The target is a bacterial SRPBCC family protein.

Target sequence: MATIIRQTTIDVTPAEAWAALEDFGAVHRRLAAGFVATCTLDAPEVRAITFVNGAAARERLVGVDHDARRLAYSVIESGLGFSHHNAAAQVVEQGERTVFVWTTDLLPDDLADAVAGLMDAGLAAIKATLEHQQPAQ

Starting minibinder: DEEEEEEEELRYYDIYAFLEAQLKIVKRLEKDPDSDDKLRIFLKDVRQTLDFLEERDDENAKKMYKFYKELEDYAIEILEKRQ

The two are predicted to dock like this:
């Protein structure tokens, strides 16, 4: 069993980061633009996405905890060959900083290095997306 | 607007990360004789990536197309040997 934890600081408020994360069907626009290229909802709890290279996945929402600012999901269809996948993204405060924490649990174990690399690329896109979204007032 | 006509170069860190993962995955699927359905999904992803890369002109896209074409051929051969 492999567990991967990655994180990055994000120079926005926790509420702003959470608002983007919890908008499940807008991942390609609000959270990870440039890493996720398209997103449509097949059902309220299932998003069909394509990545920047054209590869596809379907992801099922597993849980939302607004008090913890935590969203959990599972990749239920992909070309990556998972026999098990669960992930969570959480917005936390560490001192005065907003930190985006991303955890993935997966099988088989030998996918861990590959998925960690994808998560690093995704976090870079998430940081860029969130820090460039400044709504006009 | 002339600034909007400039094409963004392909971000190769993201593409290399996917290719590296897919190479490991195809080798695993080859060892699992019950993986035909997963191989077909894998092959669909590879073909979508080839279509995406074919639409671009930059040298990095051409290099990645060659690697993905070899990956496609490899996956096809696995499925054909299982016939």
């Amino acid at each position: 069993m492999a567990t991967i934890i990655r994180q990055t600081t994000i120079d926005v408020t926790p509420a702003e980061a959470w608002a983007a994360l919890e908008d499940f069907g807008a991942v390609h626009r609000r959270l990870a633009a440039g890493f996720v290229a398209t997103c449509t909802l097949d059902a309220p709890e299932v998003r069909a996405i394509t990545f920047v290279n054209g590869a596809a996945a379907r992801e099922r929402l597993v849980g939302v905890d607004h008090d913890a600012r935590r969203l959990a999901y599972s990749v239920i269809e992909s070309g990556l060959g998972f026999s098990h996948h669960n992930a969570a993204a959480q917005v936390v405060e560490q001192g005065e900083r907003t930190v985006f924490v991303w955890t993935t649990d997966l099988l088989p174990d030998d996918l861990a290095d590959a998925v960690a690399g994808l998560m690093d690329a995704g976090l870079a896109a998430i940081k860029a997306t969130l820090e460039h979204q400044q709504p006009a007032q | 607007d002339e600034e909007e006509e400039e094409e963004e170069e392909l971000r190769y860190y993201d593409i290399y990360a996917f290719l590296e993962a897919q190479l490991k995955i195809v080798k695993r699927l080859e060892k699992d004789p019950d993986s035909d359905d997963k191989l077909r999904i894998f092959l669909k992803d590879v073909r979508q990536t080839l279509d995406f890369l074919e639409e671009r002109d930059d040298e990095n896209a051409k290099k990645m197309y060659k690697f993905y074409k070899e990956l496609e051929d490899y996956a096809i051969e696995i499925l054909e040997k299982r016939q």

Nothing here is measured in a lab: the structures are computed, and each effect is judged from the predicted interface.

## Mutant 1: A21E

We begin on the binder's first helix with A21E, at an alanine that rests against the target's A114 and L118.

Predicted binding is far weaker, and the starting design remains our incumbent, the best so far. The mutant cannot be placed reliably on the target. Most likely, a long, charged side chain does not fit this snug, nonpolar spot.

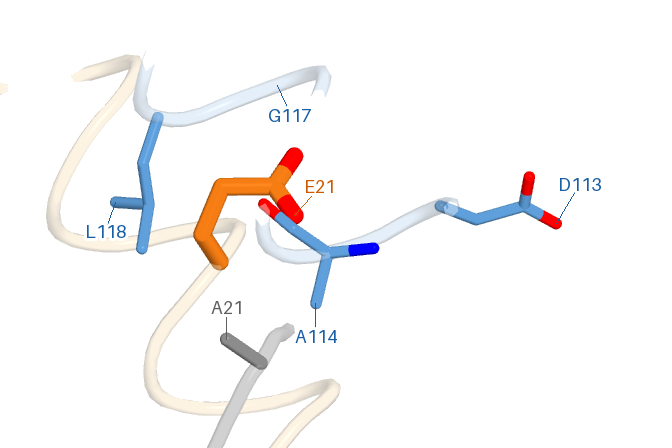
A21E beside target D113, A114, G117 and L118, with the old side chain gray, the new one orange and target residues blue. The close-ups each come from a single predicted structure, whose polar contacts are dashed; a bond that most other predictions lack is treated as absent in the text.

## Mutant 2: R28F

Further along that helix, R28F replaces an arginine that touches target P108, D110 and L111 and forms a salt bridge with D110.

This gives much stronger predicted binding, and R28F enters the incumbent. Phenylalanine meets the same residues without the salt bridge. Elsewhere, binder K24 reaches target D113, binder I25 reaches target A114, and binder T49 adds a hydrogen bond to target N53. Perhaps arginine suits this partly nonpolar patch poorly, and removing it is worth more than the salt bridge.

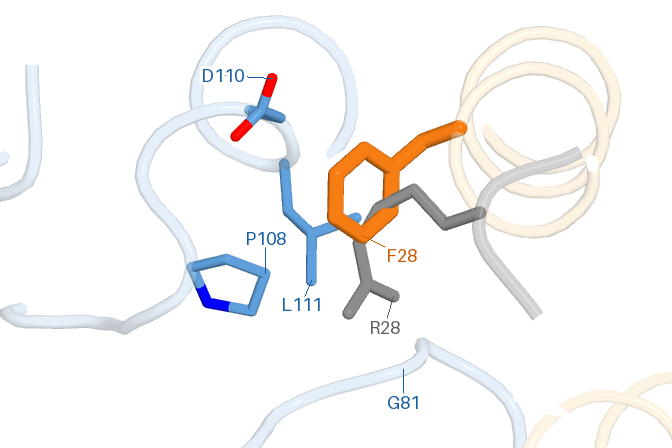
R28F with target G81, P108, D110 and L111.

## Mutant 3: F42T

Now take F42T, on the second helix, where the phenylalanine only grazes target G79.

Predicted binding weakens sharply. Threonine makes a hydrogen bond to the G79 backbone, but binder K38 lets go of target G81, and binder D45 loses its bond to the backbone of target A56. The ring may help position its neighbours.

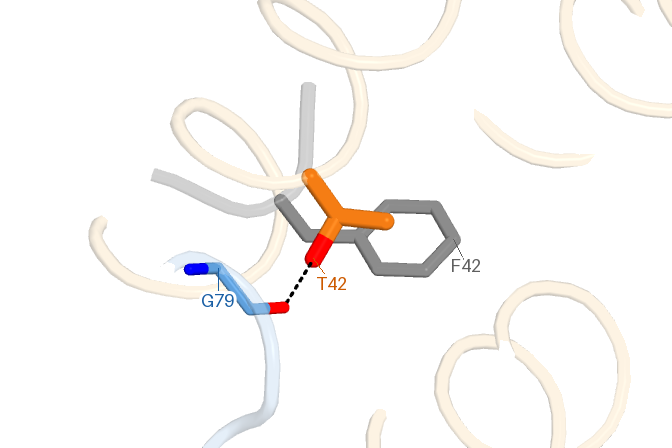
F42T next to target G79.

## Mutant 4: I25V

Back on the first helix, I25V trims an isoleucine lying against target L80, L111 and A114.

Predicted binding is about the same, so we keep isoleucine. Valine retains only L80, which suggests that the longer reach adds little.

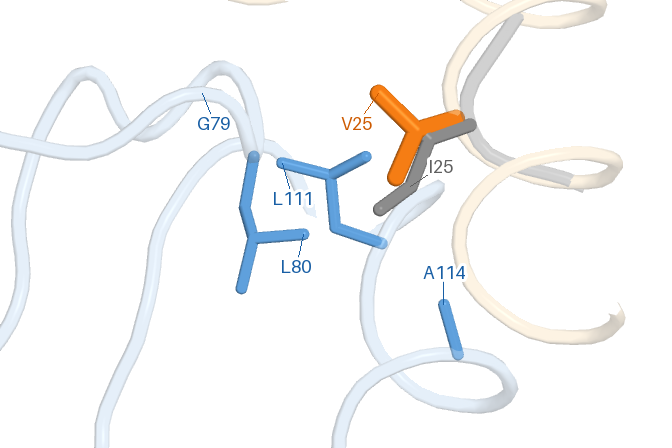
I25V among target G79, L80, L111 and A114.

## Mutant 5: F28A

What happens if we remove the ring we introduced? F28A cuts back the side chain touching target P108, D110 and L111.

Predicted binding hardly moves, and F28 stays. Alanine touches only D110. Around target N53, binder Q22 gains a hydrogen bond, while binder T49 loses one and binder F52 loses contact. Since the ring is dispensable, the earlier gain probably comes from removing arginine.

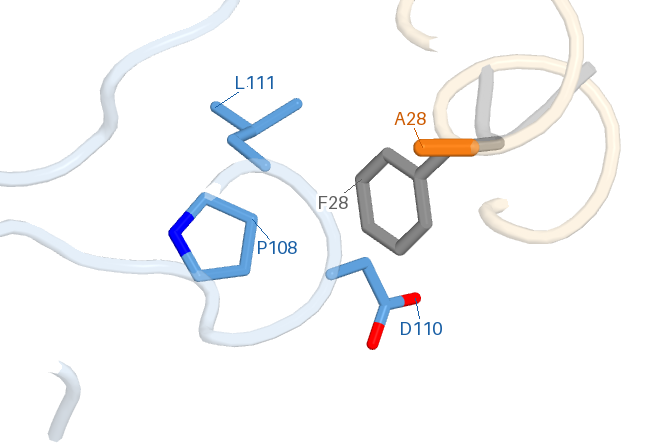
F28A facing target P108, D110 and L111.

## Mutant 6: F18K

F18K puts lysine in place of a first-helix phenylalanine nestled among target F35, F51, V52, N53 and L118.

The result is far weaker predicted binding, with no dependable model of the complex. Lysine presumably gives up the ring's broad packing and brings a charge into a largely hydrophobic pocket.

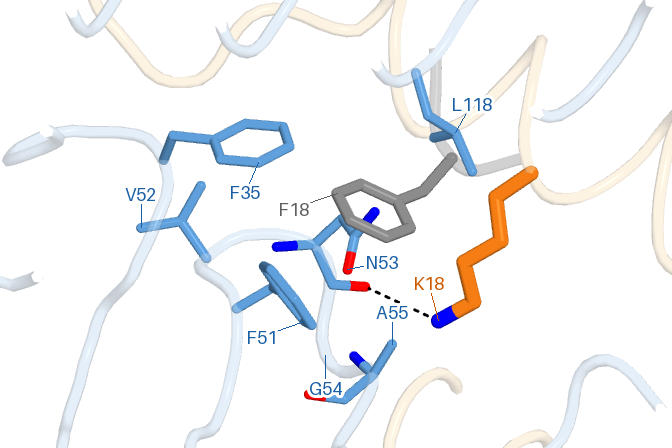
F18K amid target F35, F51, V52, N53 and L118.

## Mutant 7: F42Y

F42Y adds a hydroxyl to the second-helix ring that brushes target G79.

Predicted binding becomes much weaker, and the binder's placement is too uncertain for us to read contacts. There may be no room, or no polar partner, for the hydroxyl.

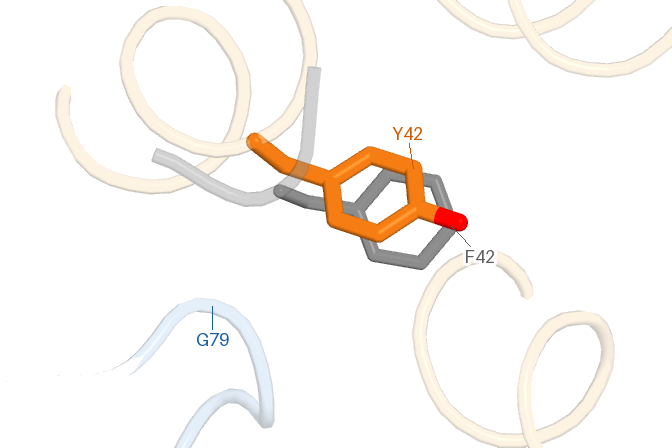
F42Y laid onto the incumbent's pose, near target G79.

## Mutant 8: A21V

We return to the alanine facing target A114 and L118, this time with the nonpolar mutation A21V.

Binding is predicted to be far weaker. Valine keeps both contacts, and binder Q22 gains a hydrogen bond to target N53, but binder K24, I25 and T49 lose the interactions that arrived with R28F. The branched side chain plausibly wedges the surfaces apart.

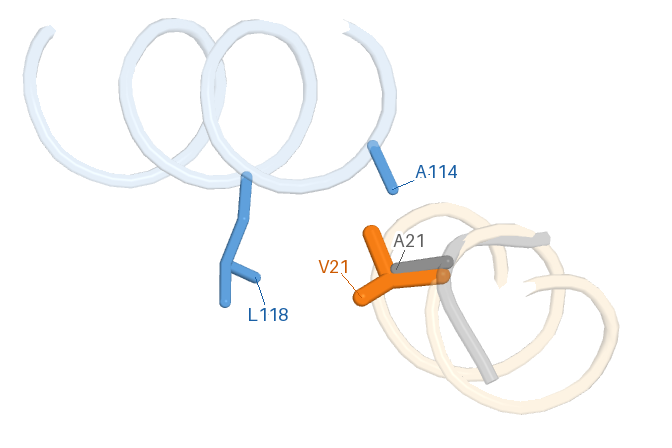
A21V against target A114 and L118.

## Mutant 9: T49D

On the second helix, T49D changes a threonine that leans on target N53 and hydrogen-bonds to it, backbone included.

We see a large weakening of predicted binding, and no convincing bound arrangement emerges. Threonine's hydroxyl can donate a hydrogen bond, whereas charged aspartate cannot, which may undo this attachment.

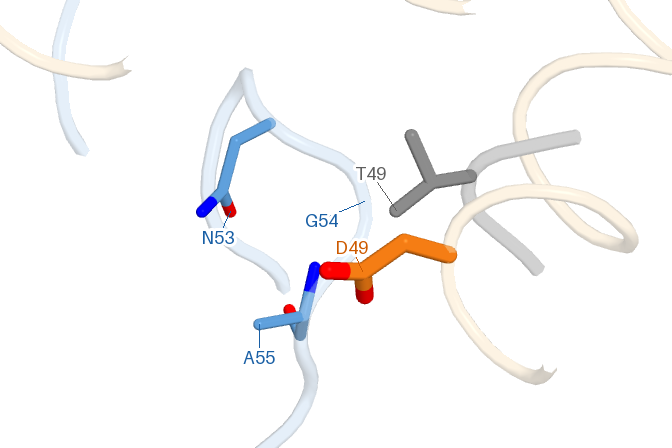
T49D alongside target N53, G54 and A55.

## Mutant 10: K38V

Next comes K38V. This second-helix lysine lies against target G81 and hydrogen-bonds to its backbone.

Predicted binding is much weaker. Valine touches target G79 instead, and binder D45 loses its bond to that residue's backbone. At target N53, binder Q22 gains a hydrogen bond, binder T49 loses one and binder F52 loses contact. The likely problem is that valine's side chain cannot replace lysine's bond to the loop.

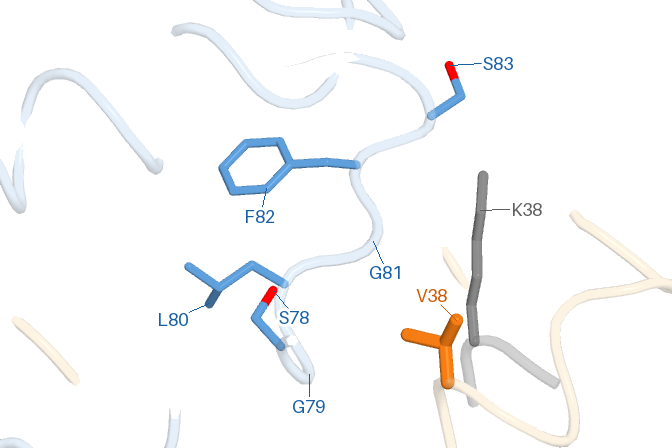
K38V by the target stretch from S78 to S83.

## Mutant 11: K24R

K24R keeps the positive charge of a first-helix lysine that contacts target D113 and A114.

Predicted binding comes out weaker, so lysine stays. Arginine holds on to A114 but loses D113. Its broader tip may fit less well, though the contacts cannot settle that.

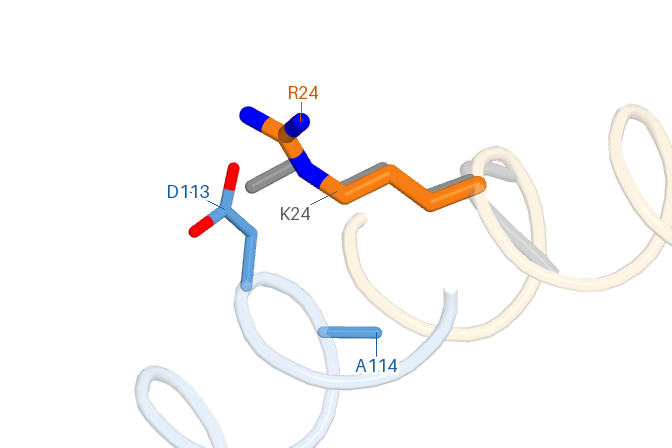
K24R near target D113 and A114.

## Mutant 12: K38G

With K38G, we remove the side chain that touches target G81 and bonds to its backbone.

The mutation leaves predicted binding far weaker. Glycine makes no lasting contact with the target. Binder F52 picks up target V52, while binder T49 drops a hydrogen bond to target N53. As with valine, the missing link to G81 is a likely cause, and glycine may also loosen the helix.

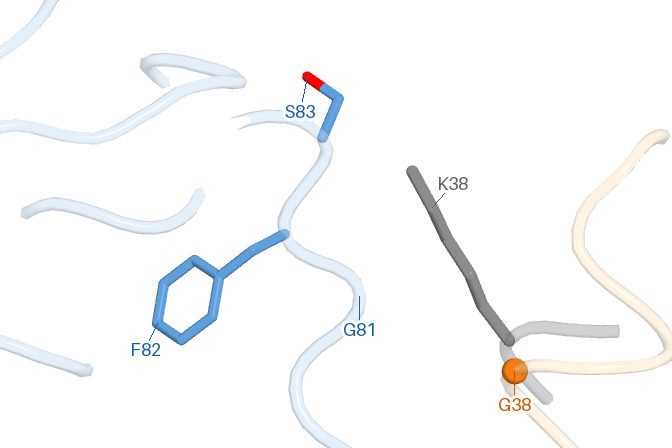
K38G with target G81, F82 and S83.

## Mutant 13: I41F

I41F enlarges a second-helix isoleucine that sits against target G79.

There is essentially no change in predicted binding, and the incumbent stands. The ring spreads across target E77, S78 and G79, while binder F52 loses target N53. Extra coverage of this rather polar surface seems to buy little.

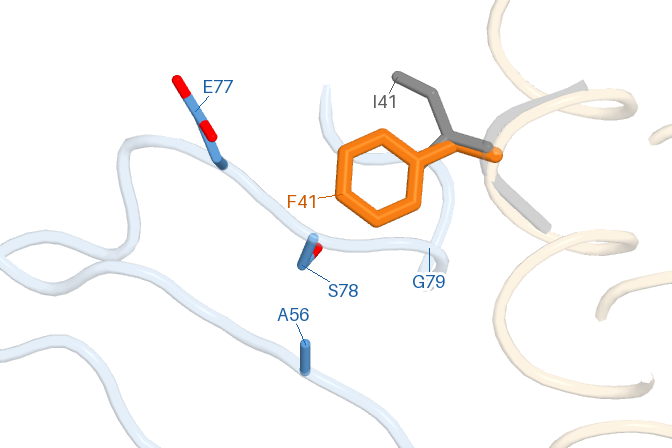
I41F beside target A56, E77, S78 and G79.

## Mutant 14: F42H

F42H puts a smaller, more polar ring where phenylalanine skims target G79.

Much weaker predicted binding follows. Histidine still skims G79, but, as with threonine, binder K38 loses target G81 and binder D45 loses its bond to target A56. Binder Q22 gains a hydrogen bond to target N53. All three replacements add polarity, so phenylalanine may provide hydrophobic support for this part of the interface.

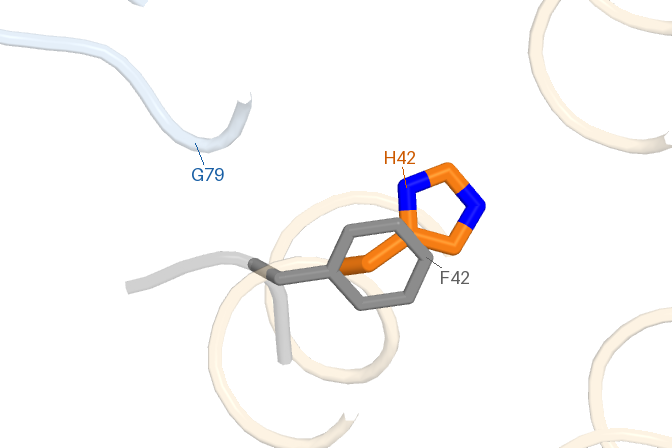
F42H close to target G79.

## Mutant 15: A21G

A21G takes away the methyl group resting on target A114 and L118.

Predicted binding is far weaker, with no trustworthy placement of the binder. Glycine probably leaves a gap and makes the helix more flexible. Together with glutamate and valine, it points to a site sized for alanine.

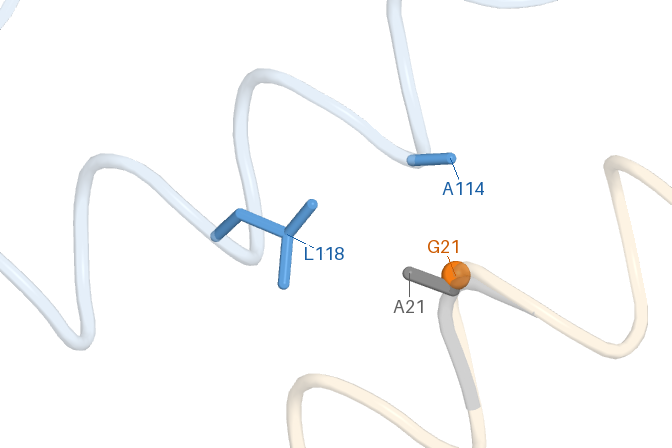
A21G opposite target A114 and L118.

## Mutant 16: D14V

Earlier in the first helix, D14V replaces an aspartate that touches target F35.

Predicted binding is stronger, and D14V joins R28F in the incumbent. Valine contacts both F35 and V52 of the target. Binder L10 and Y13 gain contacts with target A125 and A121, respectively, while binder I15 and F18 give up target V52 and binder F52 leaves target N53. A nonpolar side chain probably suits this hydrophobic patch better than a charge does.

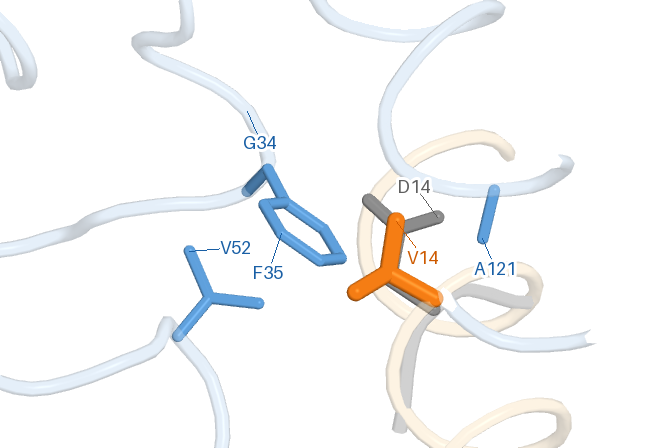
D14V among target G34, F35, V52 and A121.

## What this target wants

The best design overall carries D14V and R28F. Its modelled interface is confident, and its predicted binding is far stronger than the starting design's.

Final sequence: DEEEEEEEELRYYVIYAFLEAQLKIVKFLEKDPDSDDKLRIFLKDVRQTLDFLEERDDENAKKMYKFYKELEDYAIEILEKRQ

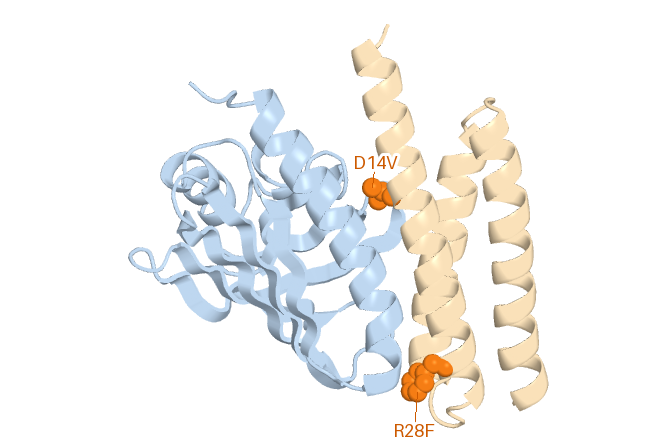
The whole final complex, with the target pale blue, the binder pale orange and the side chains changed by D14V and R28F as orange spheres.

On the binder's first helix, the predictions favor a nonpolar face: valine at 14 against target F35 and V52, phenylalanine at 18 among target F35, F51 and L118, and alanine at 21 against target A114 and L118. They prefer lysine to arginine at 24, accept isoleucine or valine at 25, and favor either phenylalanine or alanine over arginine at 28.

On the second helix, they favor side chains that hydrogen-bond to the target's backbone: binder K38 to target G81, and binder T49 to target N53. Binder D45 bonds similarly to target A56 and G79, although no mutant tests it. Position 42 does best as phenylalanine despite its slight contact, while extra bulk at 41 brings no clear benefit.

The predictions argue against a charge at 14 or 18, anything larger or smaller than alanine at 21, losing the lysine at 38, added polarity at 42, and aspartate at 49.